# Tuning a nanobody against a Chromobacterium DUF4115 protein

The target was a DUF4115 domain-containing protein from Chromobacterium.

Target sequence: MDIGEGSAQILVKRDAGMVGSACDTRIYVNGKLRALLGAGEVVRLRSNPGSVVIGAEPNGAFCGGNLKEVAGVAGAEQEARFRVLIDQSASMSVVQTATD

Starting nanobody, numbered sequentially rather than by an antibody scheme: QVQLVESGGGLVQAGGSLRLSCAASGRTSSILTMGWYRQAPGKQRELVAAIDSGGSIKYGDFVKGRFTISRGNAKNTVYLQMNSLSVEDTAVYYCAASQISVEELGGDFIDEYFYWGQGTQVTVSS

Modelled complex:
């Protein structure tokens, strides 16, 4: 087991909408690129417990938009959940959501 | 969505070398990491080597410097140079591609995010 990855689980879900669906989203944990996430996809990542910054930005030169970040907390006992939202204006945001 | 084609397997004598190649096609823009796993009969599939688009590399503990993974000029191809082979390296070697980083490998969730090739047999004779 790779202990440098940490014991806390982070779930990141991206909206299933058609806006921006041709472009993957780059998912960062504490500034490090950890995954690519397509429309409607979910990924589970590991982190050290405690404060975390989740970043999201469009993947590719033709997929405009800037890096967006949100601060959250990754606990050892409960999965921390984040969602990438893309509105009808193609504006992206990332938020932490309730585990329930 | 992603297809992986391996080549380079075969029969080799102990102490010898082989070079495996894998080419990805399809929705390759979603690939962050490519690499190799192996499975011997009666054993679990285990990481051999992986490399991600940022250049980070991870090797299985049993490799001990004998194998080298590299990425081709086109980002959709990886190579595994295997040197100093022993009979314990006999296995089916699978090319793998994933949307997750090399740092996520070795965890319990790796199968959820992988595309697999059909495998190429490597047989090391004494």
């Amino acid at each position: 087991m790779d202990i440098g990855e940490g014991s806390a689980q982070i779930l990141v879900k991206r909206d299933a909408g058609m806006v921006g669906s041709a472009c993957d989203t780059r998912i960062y944990v504490n500034g490090k690129l950890r995954a690519l996430l397509g429309a409607g996809e979910v990924v589970r990542l590991r982190s050290n417990p405690g404060s975390v910054v989740i970043g999201a930005e469009p993947n590719g030169a033709f997929c405009g938009g800037n890096l967006k970040e949100v601060a959250g907390v990754a606990g050892a006992e409960q999965e921390a959940r984040f969602r990438v939202l893309i509105d009808q204006s193609a504006s992206m945001s990332v938020v932490q959501t309730a585990t329930d | 969505q992603v297809q992986l084609v391996e080549s380079g397997g075969g029969l080799v004598q102990a102490g010898g070398s082989l070079r495996l190649s894998c080419a990805a096609s399809g929705r390759t823009s979603s690939i962050l990491t490519m690499g190799w796993y192996r499975q011997a009969p009666g054993k679990q599939r285990e990481l051999v080597a992986a490399i991600d688009s940022g250049g980070s590399i991870k090797y299985g503990d049993f490799v001990k410097g004998r194998f080298t993974i590299s990425r081709g000029n086109a980002k959709n191809t990886v190579y595994l140079q295997m040197n100093s082979l022993s009979v314990e390296d006999t296995a089916v070697y699978y090319c793998a591609a994933s949307q997750i980083s090399v740092e996520e490998l070795g965890g319990d969730f790796i199968d959820e995010y992988f595309y697999w090739g059909q495998g190429t047999q490597v047989t090391v004779s004494s």

All structures and binding effects described here were computed, not measured.

## 1. F109Q

With F109Q in CDR3, predicted binding was on par with the starting nanobody, which remained the template, the best design so far. F109 had only grazed target Q9, so little was lost when glutamine made no lasting contact.

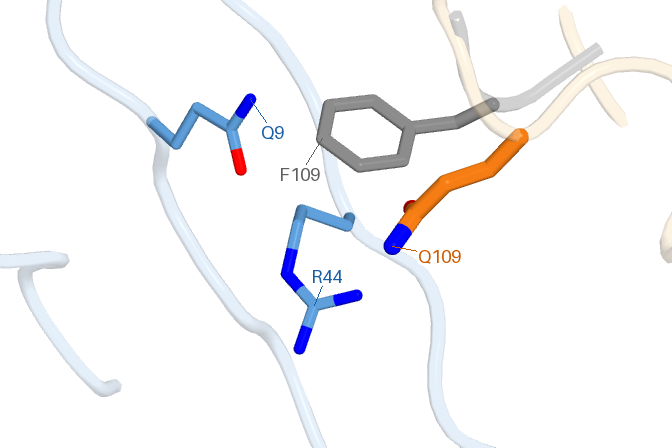
F109Q near target Q9 and R44, with the old side chain gray, the new one orange and target residues blue. Dashes in these pictures mark polar contacts in a single prediction; a bond that most other predictions lack is treated as absent in the text.

## 2. S29V+I31K

The CDR1 pair S29V+I31K sharply diminished predicted binding. S29 had brushed target D24, L36 and N59, and I31 had brushed target L36. The variant had no reliable binding pose, a loss these light contacts did not readily explain.

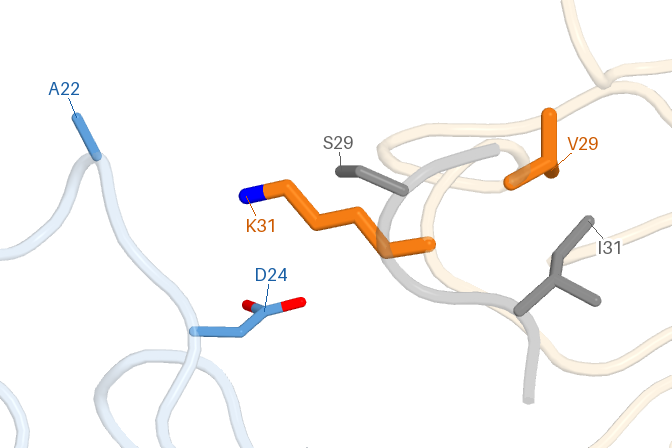
S29V+I31K with target A22 and D24.

## 3. E103R

With E103R in CDR3, affinity was expected to decrease. E103 had packed against target K32 and formed a salt bridge with it. Arginine may have been repelled by that lysine, though the variant could not be placed with confidence.

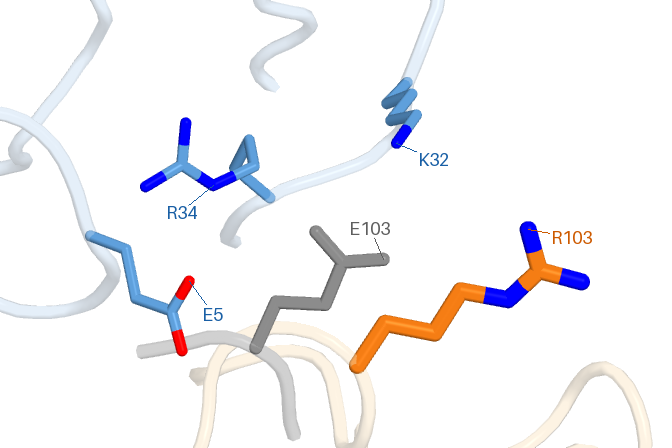
E103R with target E5, K32 and R34.

## 4. F109Y

F109Y left the modelled complex about as stable as before. Where phenylalanine had skimmed target Q9, tyrosine rested against target R44. The new contact brought no clear benefit, and the template was unchanged.

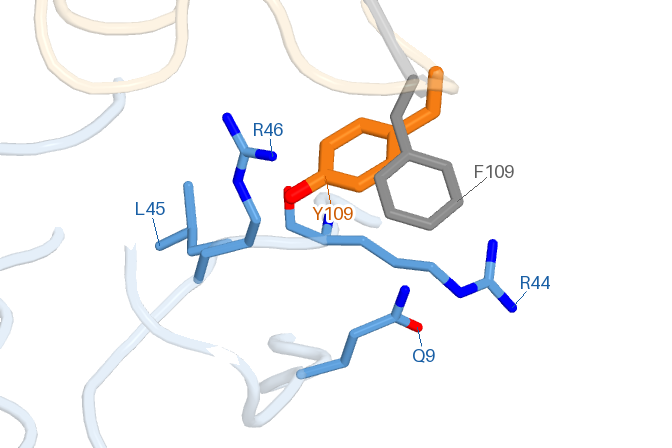
F109Y with target Q9, R44, L45 and R46.

## 5. S29N+I31E

For S29N+I31E, binding was expected to be weaker than the template's. The original residues touched the target only lightly, and the variant's pose was uncertain. Added negative charge near target D24 may have hurt, but neither replacement was tested alone.

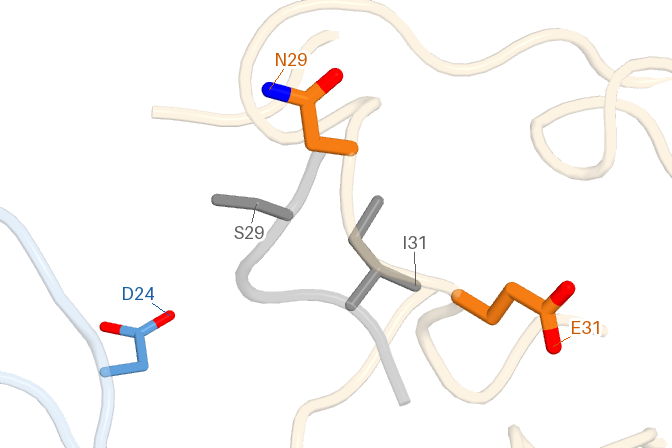
S29N+I31E laid onto the earlier design's pose, with target D24.

## 6. E103K

E103K diminished predicted binding and gave no dependable pose. Like arginine, lysine replaced the salt-bridge partner of target K32 with a like charge, suggesting that this basic patch disfavored a positive neighbor.

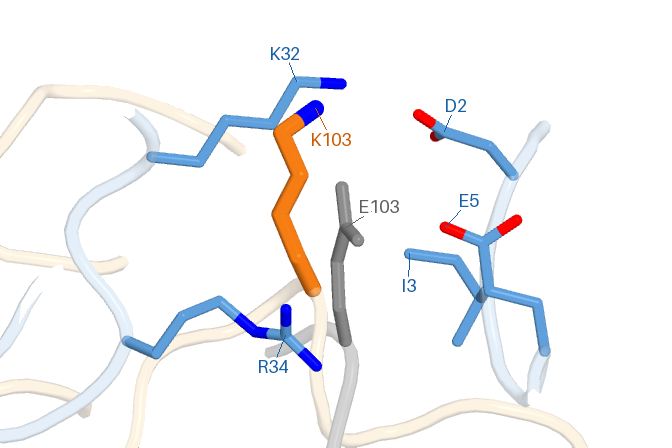
E103K with target D2, I3, E5, K32 and R34.

## 7. R27A+S30A

With R27A+S30A in CDR1, computed affinity fell steeply. R27 had formed a salt bridge with target D24, while S30 had just reached target D24 and L36. No convincing pose remained. Losing the charge pair was the likelier cause, although the replacements were not separated.

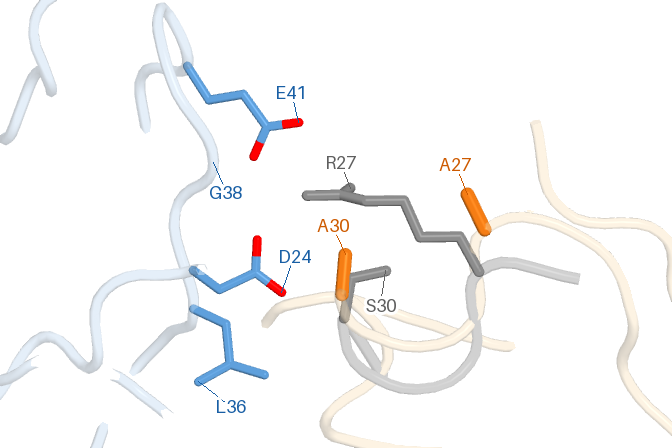
R27A+S30A with target D24, L36, G38 and E41.

## 8. I100W

Owing to I100W in CDR3, the modelled complex weakened greatly. I100 had made glancing contact with target R34, A35 and V43, and its neighbors on both sides hydrogen-bonded to the target's backbone. Bulky tryptophan may have disrupted that pairing, but there was no trustworthy pose to confirm it.

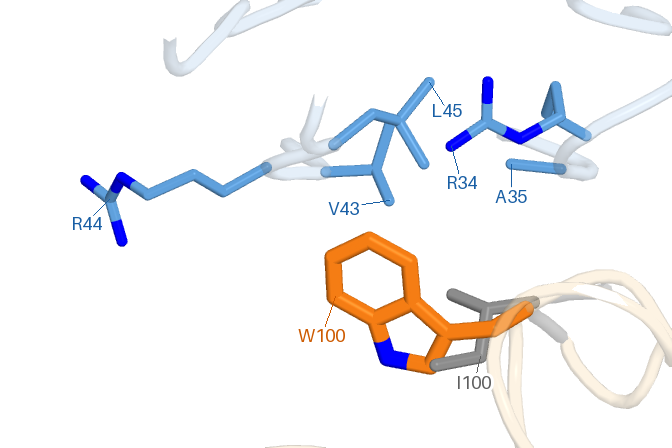
I100W with target R34, A35, V43, R44 and L45.

## 9. Q99V+Y113E

For the CDR3 pair Q99V+Y113E, predicted binding was far weaker than the template's. Q99 had hydrogen-bonded to target L36 and E41, while Y113 had packed against target V43 and bonded to the backbone of target R44.

The variant found no clear pose. Valine lacks a polar side chain and glutamate lacks a ring, so either replacement could have contributed.

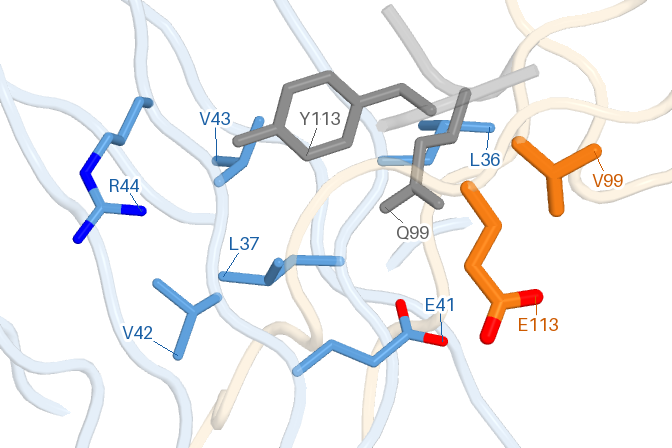
Q99V+Y113E laid onto the earlier design's pose, with target L36, L37 and E41 through R44.

## 10. S101W

S101W in CDR3 greatly diminished computed binding. S101 had lain against target R34, the two joined by a backbone hydrogen bond. Such a close approach probably left too little room for tryptophan, though the variant's placement was unresolved.

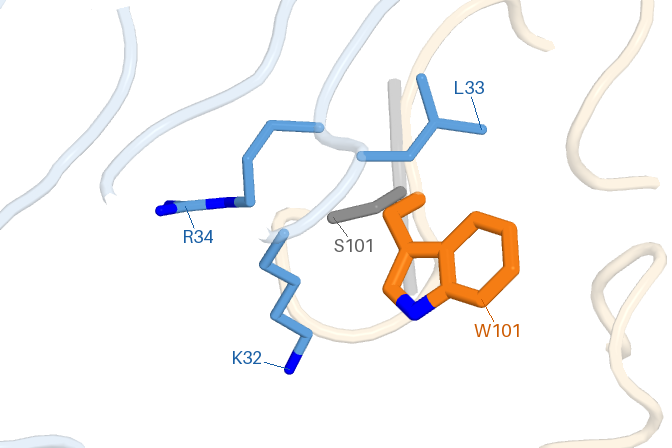
S101W with target K32, L33 and R34.

## 11. Q99N+S101A

With Q99N+S101A, affinity was predicted to increase, and this design became the template. N99 kept glutamine's main-chain and side-chain hydrogen bonds to the backbone of target L36 but gave up the bond to target E41. A101 retained serine's backbone bond and packing with target R34, against which binder E103 now also packed.

A shorter amide and a small nonpolar side chain may have seated CDR3 more snugly along the target strand, but neither could be credited alone.

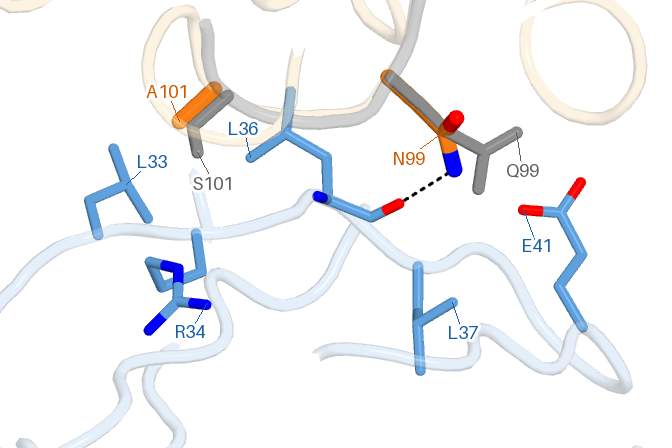
Q99N+S101A with target L33, R34, L36, L37 and E41.

## 12. I110V

After I110V in CDR3, the modelled complex held about as well as before. I110 had no persistent target contact, whereas the smaller valine leaned on target M1. Touching a possibly mobile chain end seemed to add little, and the replacement was not kept.

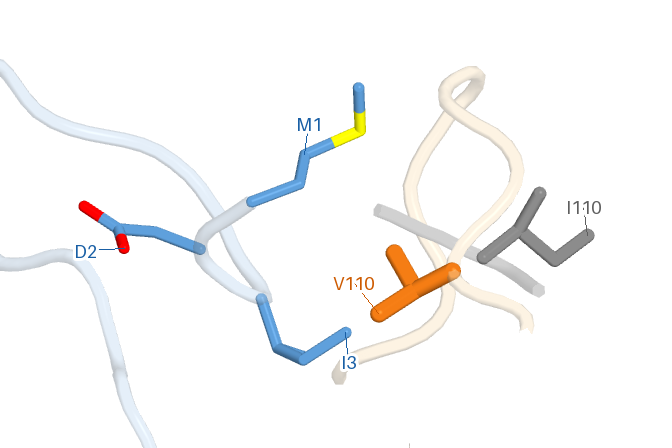
I110V with target M1, D2 and I3.

## 13. G54E

For G54E in CDR2, binding was expected to be stronger than the template's. Glycine had made no stable contact, but glutamate formed a salt bridge with target R26 and packed against target L33. Its charged tip and short hydrocarbon stem apparently suited that arginine and leucine. G54E joined the template.

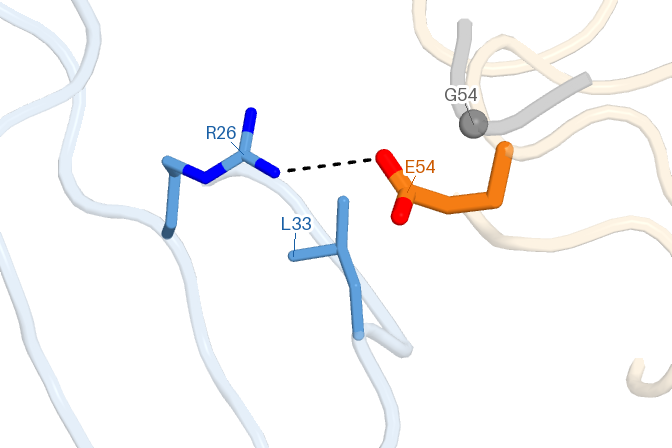
G54E with target R26 and L33.

## 14. N99E

N99E severely diminished predicted binding. The main-chain bond to target L36 survived, but the side-chain bond to its backbone vanished, and the new carboxylate sat close to target E41. Trading a hydrogen-bond donor for a repelling charge probably explained the drop, and N99 stayed.

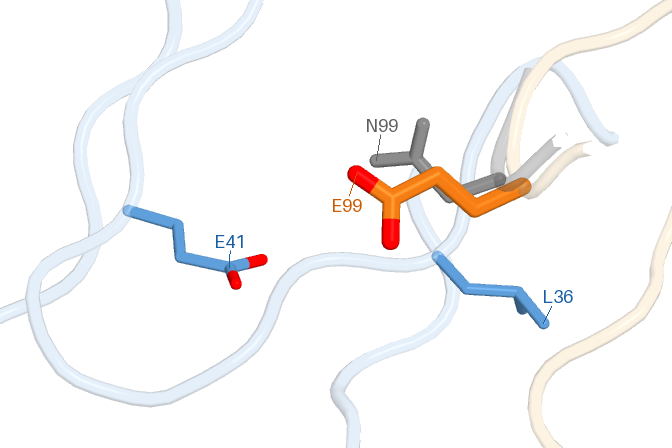
N99E with target L36 and E41.

## 15. E103A

With E103A, computed affinity rose, and the replacement was carried forward. In the template, E103 had packed and formed salt bridges with target K32 and R34. Alanine kept only the packing against R34, and binder E104 gained packing on that same arginine.

The lost salt bridges were evidently dispensable, perhaps because exposed charge pairs often barely repay the cost of shedding water. In hindsight, E103R and E103K more likely suffered from added positive charge or length than from losing glutamate, though they were tried on an earlier template.

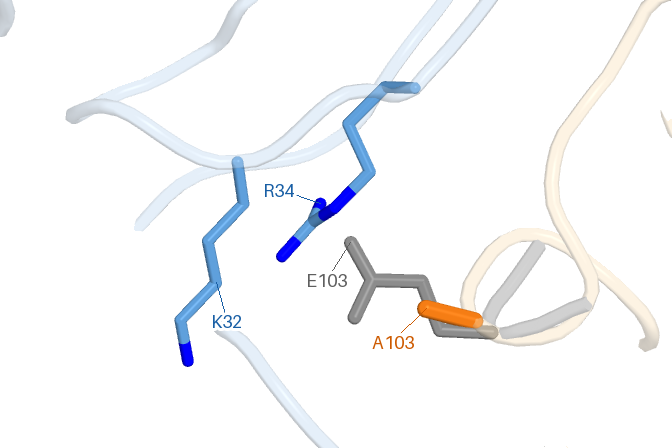
E103A with target K32 and R34.

## 16. Y113F

Owing to Y113F, the modelled complex weakened. Tyrosine had packed against target V43 and hydrogen-bonded to the backbone of target R44, while phenylalanine held no steady contact. The hydroxyl therefore seemed to anchor the ring, and Y113 was retained.

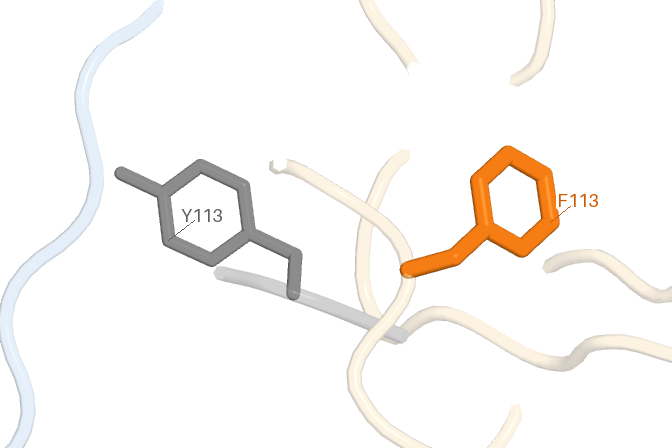
Y113F, with the old binder laid onto the new pose and no target residue near enough to draw.

## What this target wants from a binder

The best design carried G54E+Q99N+S101A+E103A. Its predicted binding was far better than the starting nanobody's, with moderate confidence in the modelled interface.

Final sequence: QVQLVESGGGLVQAGGSLRLSCAASGRTSSILTMGWYRQAPGKQRELVAAIDSEGSIKYGDFVKGRFTISRGNAKNTVYLQMNSLSVEDTAVYYCAASNIAVAELGGDFIDEYFYWGQGTQVTVSS

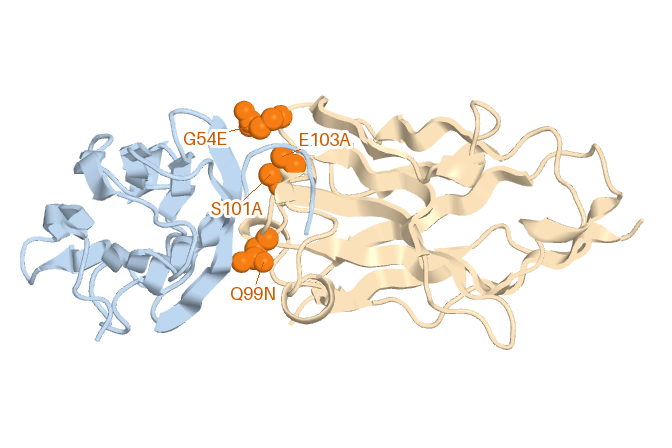
The final complex, with the target pale blue, the binder pale orange and side chains that differ from the start as orange spheres.

The predictions favored a CDR3 paired backbone to backbone with the target strand bearing R34 and L36. That went with a neutral hydrogen-bond donor at binder position 99, a small side chain at 101 and alanine at 103. Binder E104 supplied an acid for target R34 and also contacted target L45 and R46, while Y113 offered a ring and a hydroxyl to target V43 and R44.

Around this core, the favored design matched charges, pairing binder R27 with target D24, binder E54 with target R26 and binder K58 with target D2. Binder L32 added hydrophobic packing against target L33, A35 and L36. The roles of L32, K58 and E104 rested on contacts alone, since none was replaced.

On the binder, positions 109 and 110 tolerated the replacements tried. The predictions argued against tryptophan at 100 or 101, negative charge at 99, positive charge at 103, removal of the Y113 hydroxyl and each of the paired replacements tried in CDR1.